# A nanobody against a helix-and-loop site on an HflD homolog

The site on this target, the high frequency lysogenization protein HflD homolog from Gammaproteobacteria, posed a mixed chemical problem. Its helices offered leucine, isoleucine and valine side chains, while a neighbouring loop was polar and acidic. A binder had to cover the greasy surface without stranding polar groups that would otherwise be satisfied by water.

Target sequence: MSRRRHHQRNKCIMDMSVKNNKAMALAGLLQCGHLVSGIARNGLVAEDSMAGSLASIFVTNPDETVDVYRNGTGVRTGLRLILEILENGNYAEHSEAIRYSHTLIKLEKRLRSKPEILHRVGAGISDIEKHRTLRELAANSEEIQERLSSLYEHTLSAVEPRIRVLGLQKHLRNEKNTNRIRSLLLAGLRSAVLWRQLGGTLPGLILGRRSIVESAHKVSKFIN

Starting nanobody (VHH): QVQLQESGGGLVQPGGSLRLSCAASGSTELPKSMGWYRQTPGNQRELVATITKDGITNYADSLKGRFTISRENAENTVYLQMNSLKPEDTAIYYCKYVKLGAWGGTKDYWGQGTQVTVSS

Co-folded model of the target and the binder:
């Protein structure tokens, strides 16, 4: 039996697509918060997950949400986190990822009134993408992480609310980890922007929990 | 991907009226704005009217009062009511959909166009 779905009803598929796309953006956001927590606490990061998160930064004008997240594979960890948090109730285990994600949502809201900062971020990302393409560098290479970290520092780090990263000082003082963390915060903000553009709201996370879980299952099934 | 379906064009006598419509599909988000542009052979597309998601309208100065843009109740469908049509209004009318990107940028989508011909 084919796993591809025949497009039969525009309204029904459009509703599912909106919910599925919103769940992908939420997954991207949670994944970034989770990865930040892991670096800050343990000095470790799943490289495939980080690669997917950092690649999303450079997809600034996508035609479809799946273009941002490599057809969904870029947010596998985030989709699993949605299910662990919203279906299985593991809120305490993921409290830092949730806190970072919540603060990134608030930062996104603040940035809507600061178009000059948004334009500087966008210009910086465009310059990094040109450099990355010329040098044939992966989005998650150390040089690109350094440039993304510098961009975050010089555009976003002073905007309230500030994201306070907690963890072991030996990891937080490591410059390589600092570059990874700031790059992932930028990627998380990219996902927060998309989530909001797709109609994401904080009340919707509470009231729409079952719908979000359903979408996470559906997107996970497409990936597999 | 955003797809735009225009309708309502045709042949009309001077002084007549037409109503154009443009329905957007394939997008899971609200547009920043939608609008109408027109083009005659050998010329660039020129603005006719735009409407933002908040309902703020903008018109080319020469067309204000004769043309009215509207949007149906938060749907991705816009209309252009064209009254007191003149032969100078003969053109291909294009729908434009402006999608927000990340970081304050935009991406434009265009319809295929619908011909409006004003001739006695």
């Amino acid at each position: 039996m084919s796993r591809r779905r025949h497009h039969q009803r525009n309204k029904c598929i459009m509703d599912m697509s909106v919910k599925n796309n919103k769940a992908m953006a939420l997954a991207g956001l949670l994944q970034c918060g989770h990865l930040v927590s892991g670096i800050a606490r343990n000095g470790l990061v799943a490289e495939d997950s980080m690669a997917g998160s950092l690649a999303s930064i450079f997809v600034t004008n996508p035609d479809e949400t799946v273009d941002v997240y490599r057809n969904g594979t870029g947010v596998r960890t985030g989709l699993r986190l949605i299910l662990e948090i919203l279906e299985n109730g593991n809120y305490a285990e993921h409290s830092e990822a949730i806190r970072y994600s919540h603060t990134l949502i608030k930062l996104e809201k603040r940035l809507r009134s600061k178009p000059e900062i948004l334009h500087r971020v966008g210009a910086g990302i465009s310059d990094i993408e040109k450099h990355r393409t010329l040098r044939e560098l992966a989005a998650n290479s150390e040089e690109i992480q350094e440039r993304l970290s510098s961009l975050y520092e010089h555009t976003l780090s002073a905007v309230e609310p500030r994201i306070r990263v907690l963890g072991l000082q030996k990891h937080l003082r490591n410059e390589k980890n600092t570059n990874r963390i700031r790059s992932l915060l930028l990627a998380g903000l990219r996902s927060a922007v998309l989530w909001r553009q797709l109609g994401g709201t904080l009340p919707g996370l509470i009231l729409g929990r079952r719908s979000i879980v359903e979408s996470a299952h559906k997107v996970s099934k497409f990936i597999n | 991907q955003v797809q735009l379906q225009e309708s309502g064009g045709g042949l009309v006598q001077p002084g007549g009226s037409l109503r154009l419509s443009c329905a957007a599909s394939g997008s899971t988000e609200l547009p920043k704005s939608m609008g109408w542009y027109r083009q005659t052979p050998g010329n660039q597309r020129e603005l006719v009217a735009t409407i933002t998601k908040d309902g703020i309208t903008n018109y080319a100065d020469s067309l204000k009062g004769r043309f009215t843009i509207s949007r149906e109740n938060a749907e991705n469908t816009v209309y252009l009511q064209m009254n007191s049509l003149k032969p100078e209004d003969t053109a291909i009318y294009y729908c434009k959909y402006v999608k927000l990107g990340a970081w304050g940028g935009t991406k434009d989508y265009w319809g295929q166009g619908t011909q409006v011909t004003v001739s006695s």

All structures were modelled, and every effect on binding was computed rather than measured. Residues are numbered sequentially along each chain, not by an antibody scheme. Each variant was made from, and compared with, the best design so far, called the parent.

In the starting model, the binder's CDR3 made most of the contacts. Its W103 lay among target L118, V121, G122, I125, L186, L189 and R190, and its A102 formed a backbone-to-backbone hydrogen bond with target T60. Binder K99, K107 and Y109 engaged the target loop at P62 and D63, while T28 in CDR1 reached target S17, V18 and N21.

## The CDR1 edge and the CDR3 turn

S27G left predicted binding essentially unchanged. Neither serine nor glycine at this CDR1 position held a steady contact with the target, so there was little to lose directly. Binder W103 slipped away from target L118 at no evident cost. The starting design remained the parent.

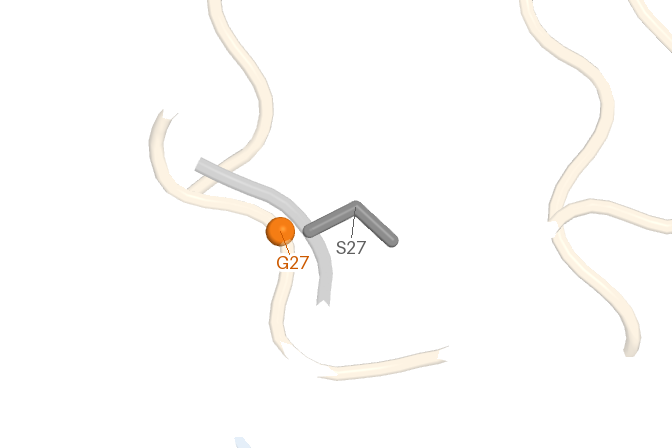
S27G, with the old side chain in gray and the new in orange; target residues, blue in these close-ups, are too distant to be drawn here. These views use one predicted model apiece and draw its polar contacts as dashes; the description keeps to bonds found in a majority of the models.

T106G, in CDR3, caused a large predicted loss. The threonine had only grazed target N61, yet without it the complex could not be modelled with confidence. So faint a contact did not explain the result. Threonine's branched side chain restricts the backbone whereas glycine frees it, so T106 may have helped hold the loop in shape.

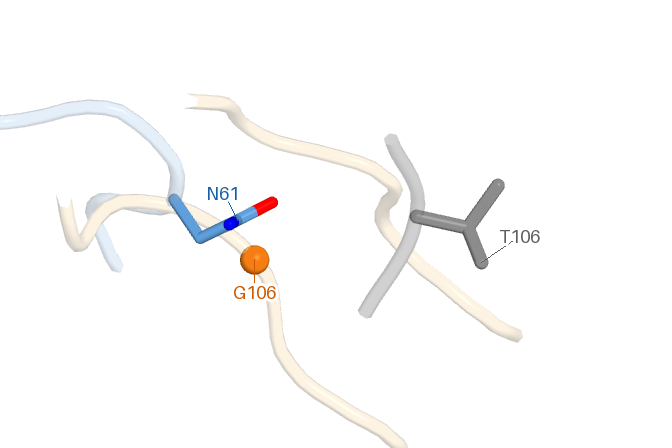
T106G laid onto the parent's pose, beside target N61.

G101N+G104Y also brought a large predicted loss. In the parent, the backbone of binder G101 hydrogen-bonded to target Q197, and G104 lay just within reach of target H119. The variant had no reliable binding position. Added bulk near W103, or the loss of a backbone conformation that glycine adopts easily, could have been responsible, but the two mutations could not be separated.

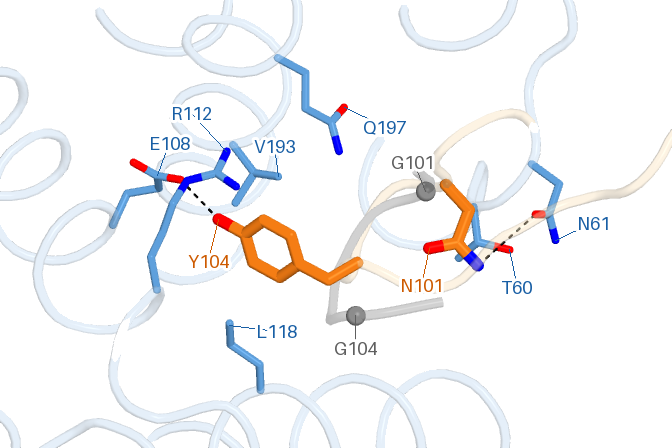
G101N+G104Y, with target T60, N61, E108, R112, L118, V193 and Q197.

With T106Y the prediction was a plain loss. Tyrosine, like threonine, only brushed target N61, so the ring added no useful contact. Since both a smaller and a larger replacement had fared poorly, the likelier role for T106 was to support the conformation of CDR3. The threonine was kept.

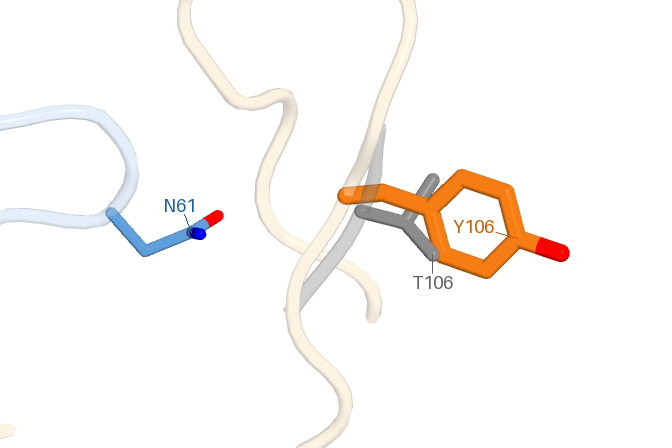
T106Y next to target N61.

## The polar rim

T28V+Y109W made no appreciable difference to predicted binding. Binder T28 had rested against target S17 and V18 and hydrogen-bonded to N21; valine, lacking the hydroxyl, made only glancing contacts with target M16, V18, N21 and E64. In CDR3, tryptophan gave up the hydrogen bond from Y109 to target D63. Binder Q1 also lost its backbone bond to target E64, and binder E29 came close to that same acid. These exposed hydrogen bonds were probably worth little, as water can replace them.

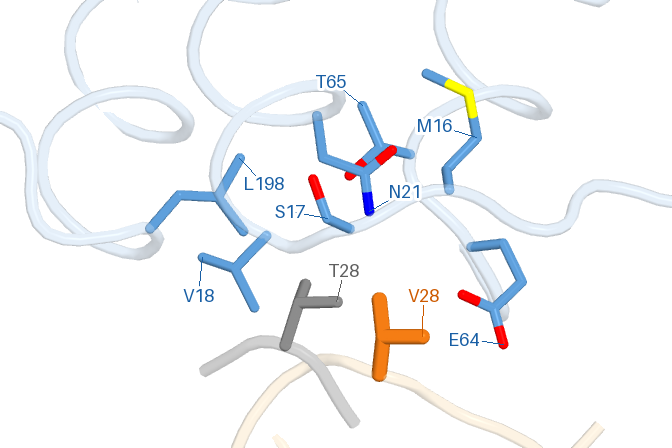
The T28V mutation, with target M16, S17, V18, N21, E64, T65 and L198.

L100E was neutral in the prediction. The CDR3 leucine had hardly reached target Q197, whereas glutamate lay against it and formed a salt bridge with target R196. Meanwhile the salt bridge from binder K107 to target D63 disappeared, as did the contacts of binder Q1 with target E64 and binder T28 with target V18. The new ion pair may have been offset by these losses, or may have been too exposed to count for much.

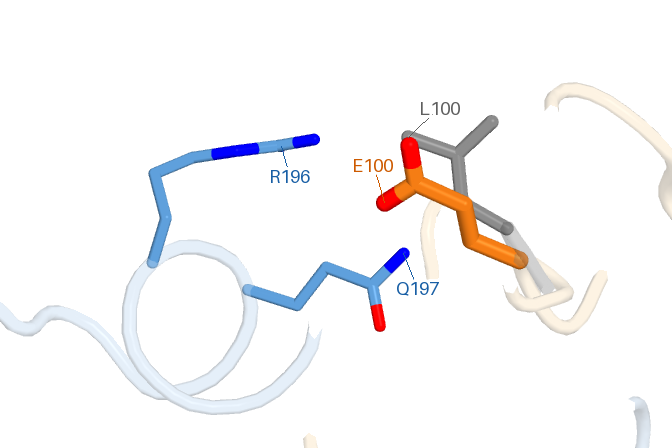
L100E with target R196 and Q197.

T28W produced neither a predicted gain nor a loss. The indole settled against target E64, replacing the threonine's contacts with target S17, V18 and N21. Binder K107 picked up target N61, and W103 again parted from target L118. Position 28 seemed to have room for very different side chains, and none of these rim mutations was carried forward.

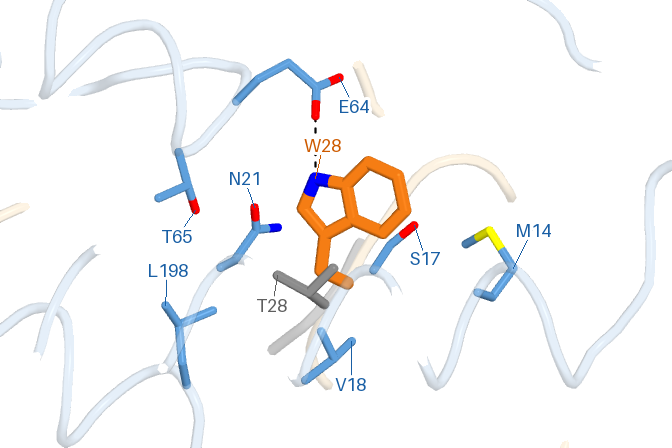
T28W among target M14, S17, V18, N21, E64, T65 and L198.

## CDR3 between the target loop and helices

A large predicted loss followed A102L. The binder's alanine had sat against target T60, the two backbones hydrogen-bonded, and with leucine no dependable complex emerged. A backbone hydrogen bond requires close approach and fixes where the side chain points. The space there plausibly suited a methyl group but not a branched chain.

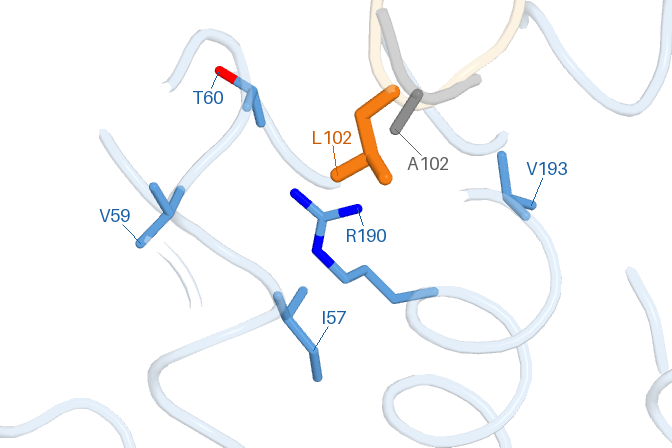
A102L, with target I57, V59, T60, R190 and V193.

A102K+Y109V likewise gave a large predicted loss. The model could not place this variant confidently, so neither the pairing of binder A102 with target T60 nor the bond from binder Y109 to target D63 had a trustworthy counterpart. Lysine would have brought length and positive charge near target R190, consistent with crowding at position 102, but the removal of the aromatic ring at 109 may also have contributed.

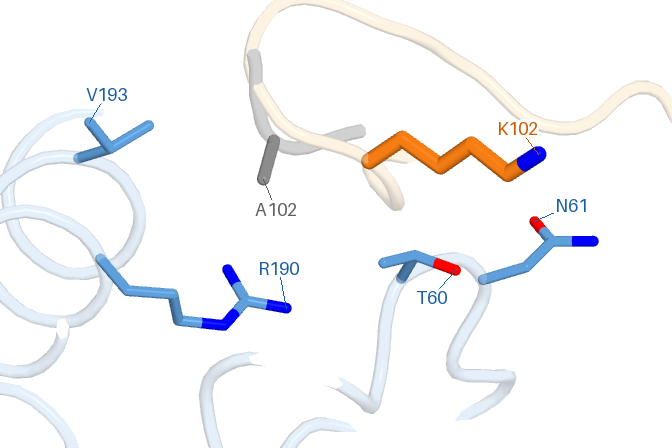
The A102K mutation, with target T60, N61, R190 and V193.

Predicted binding held steady with L100K. Lysine made the same marginal contact with target Q197 as leucine had. With nonpolar, acidic and basic residues all performing alike, position 100 appeared to face largely toward solvent. The parent kept its leucine.

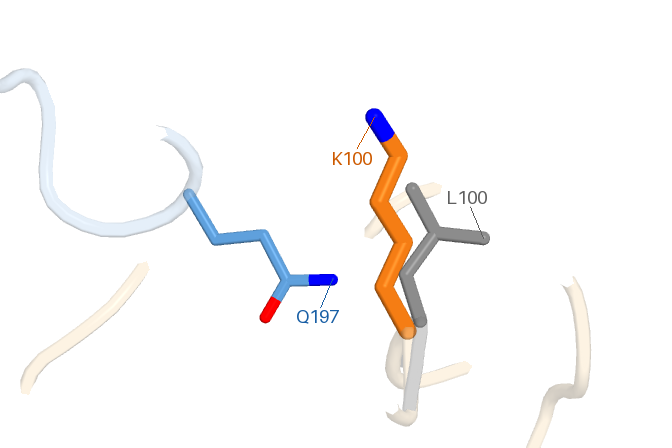
L100K beside target Q197.

G101L delivered a plain predicted gain and became the new parent. Glycine had offered a backbone hydrogen bond to target Q197; leucine lacked that bond in this model but laid its side chain against target N61. Binder K99 gained a hydrogen bond to N61 while releasing the backbone of target D63. Binder W103 lost target L118 and hydrogen-bonded to the backbone of target I57, and binder Q1 let go of target E64. The leucine probably filled space along the target loop and helped seat its neighbours. It also showed that position 101 did not require glycine.

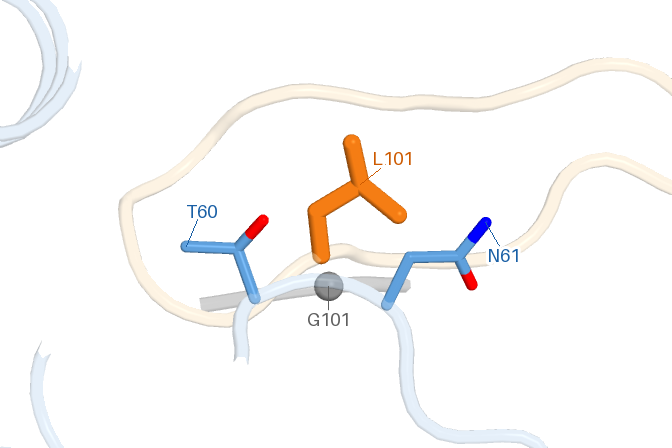
G101L with target T60 and N61.

Y109P, made on this new parent, led to a large predicted loss. The tyrosine by now only skimmed target N61, but the proline variant had no credible docked arrangement. Proline removes the backbone NH and constrains the chain, so it may have distorted the base of CDR3. Tryptophan had been tolerated here alongside T28V, which suggested that backbone geometry or an aromatic ring mattered more than the hydroxyl.

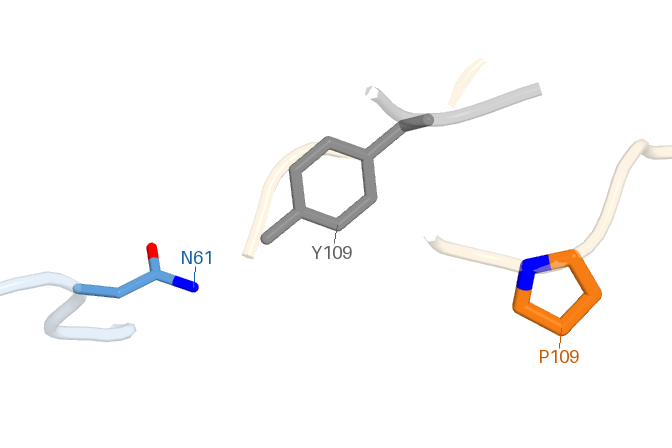
Y109P laid onto the parent's pose, near target N61.

For A102Q+W103M, the result was a plain predicted loss. Glutamine preserved the backbone pairing with target T60, reached target P62 and added hydrogen bonds to target R190 and Q197. Methionine touched target T60, I125, L189, R190 and V193 and made a backbone bond with G122, but lacked the tryptophan's contacts with target I57, V121 and L186 and its hydrogen bond to I57. Binder K99 also lost the backbone of target P62. A flexible thioether may have filled the pocket less well than a flat indole, although the glutamine could equally have caused the loss.

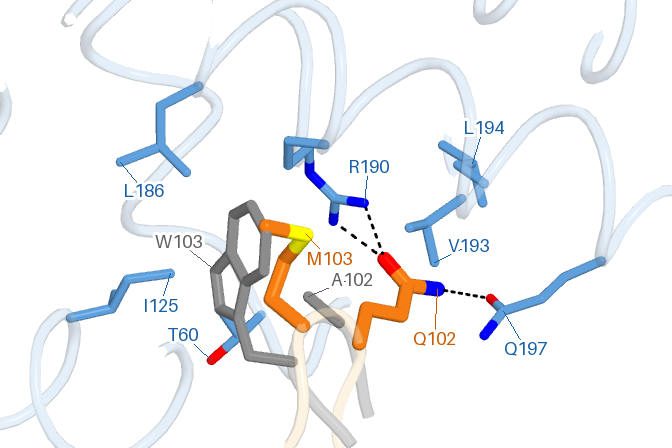
A102Q+W103M, with target T60, I125, L186, R190, V193, L194 and Q197.

V98T had no clear effect on predicted binding. It exchanged a methyl group for a hydroxyl in a CDR3 side chain of nearly the same shape, and neither residue contacted the target steadily. The G101L design remained the parent.

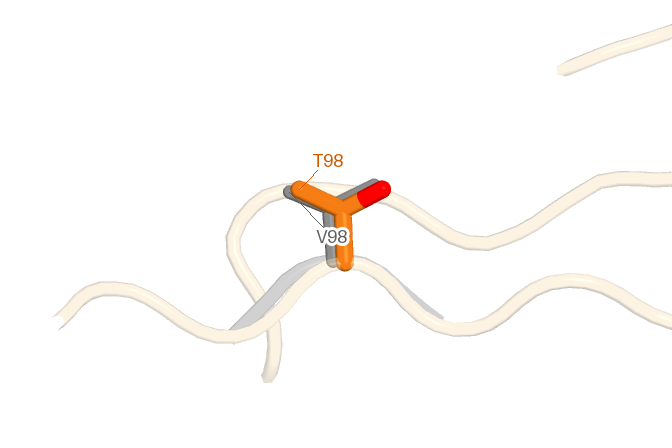
V98T, with no target residue near enough to be drawn.

## CDR1, CDR2 and the tip of CDR3

T28I+T57L yielded a large predicted gain, and both mutations were carried forward. Binder T28 had lain against target V18, but isoleucine made no steady target contact, and neither did the old or new residue at binder position 57 in CDR2. The new contacts came from CDR1 neighbours: binder S27 met target D63, while binder E29 hydrogen-bonded to target N21 and rested against E64. The effect therefore seemed indirect, perhaps a repositioning of CDR1. The contacts did not fully explain its size, and neither mutation was tested alone.

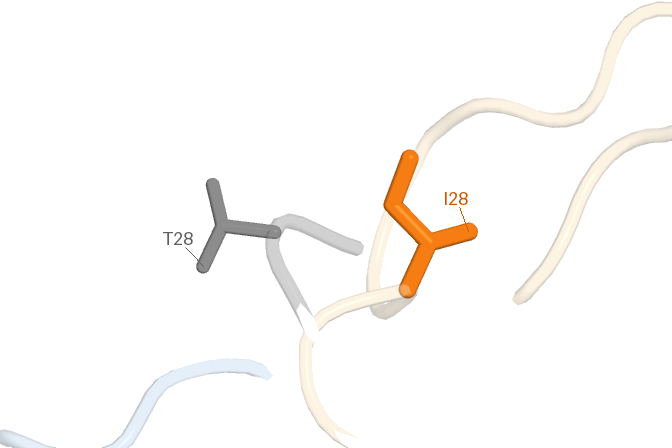
The T28I mutation, with the old binder laid onto the new pose and no target residue close enough to be drawn.

S27T+L101V registered a plain predicted loss against that parent. Threonine kept the serine's contact with target D63. Valine kept both the contact with target N61 and the backbone bond to target Q197, which L101 had regained in the parent. The visible change was at binder W103, which lost its packing and hydrogen bond with target I57 and touched target V193 instead. The shorter, β-branched valine may have altered how the tryptophan was presented, though a contribution from S27T could not be excluded.

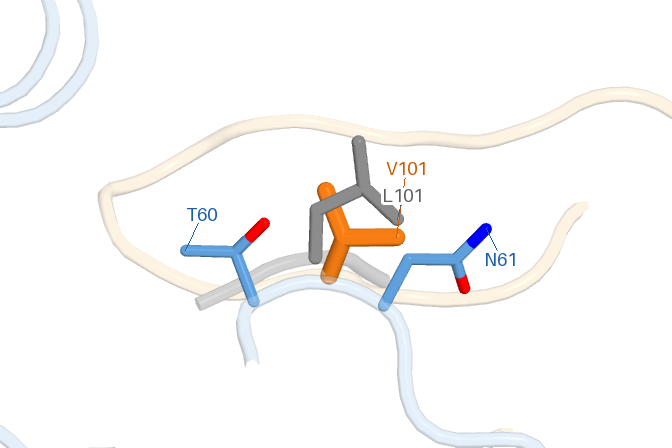
The L101V mutation, with target T60 and N61.

A102Q on its own resulted in a large predicted loss. Glutamine retained the alanine's interactions with target T60, added contact with target R190 and V193, and hydrogen-bonded to both the side chain and backbone of R190. However, the binder shifted on the target. Although binder K99 now leaned on target N61, binder E29 lost its contacts with target N21, E64 and T65. Accommodating the longer side chain apparently cost CDR1 its position, in keeping with the poor showing of every variant that enlarged residue 102.

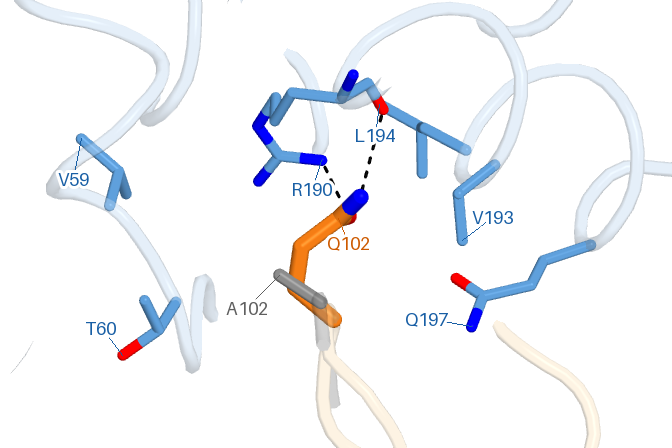
A102Q, with target V59, T60, R190, V193, L194 and Q197.

## The complete interface

The best design was T28I+T57L+G101L, which had a confidently modelled interface and a large predicted gain over the start.

Final sequence: QVQLQESGGGLVQPGGSLRLSCAASGSIELPKSMGWYRQTPGNQRELVATITKDGILNYADSLKGRFTISRENAENTVYLQMNSLKPEDTAIYYCKYVKLLAWGGTKDYWGQGTQVTVSS

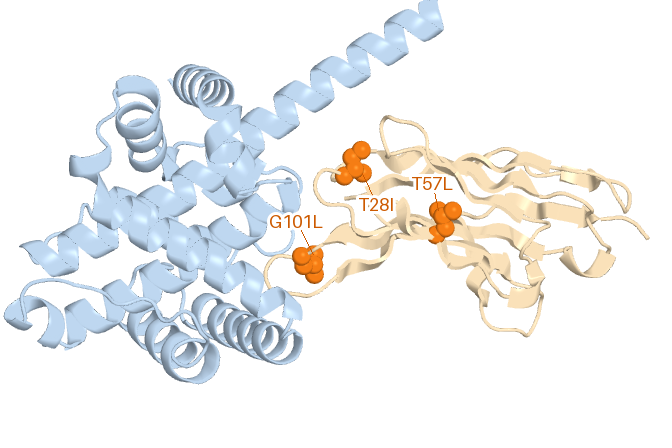
The final complex, with the target in pale blue, the binder in pale orange and the side chains that differ from the start as orange spheres.

The predictions favored an interface centred on binder residues 101 to 103. Tryptophan at 103 covered target I57, V121, G122, I125, L186, L189 and R190 and hydrogen-bonded to the I57 backbone, although it was never replaced on its own. Position 102 called for a small side chain, alanine, with its backbone paired to target T60. Leucine was the preferred residue tried at 101, lying against target N61. Beside them, binder K99 and Y109 supplied hydrogen bonds to the target loop.

At the periphery, binder E29 bonded to target N21 and T65 despite the nearby charge of E64, binder L30 covered target L194, Q197 and L198, and binder K53 reached the Q197 backbone. None of these was mutated, so their importance was untested. The models favored I28 and L57 as a pair, without direct target contact, and were indifferent to the substitutions tried at 98 and 100.

The changes to avoid, according to the predictions, were a larger residue at 102, glycine or tyrosine in place of T106, proline at 109 and the G101N+G104Y combination. Extra polar contacts alone did not bring a predicted gain; the models appeared to favor a CDR3 that kept its shape and its close fit against the target loop.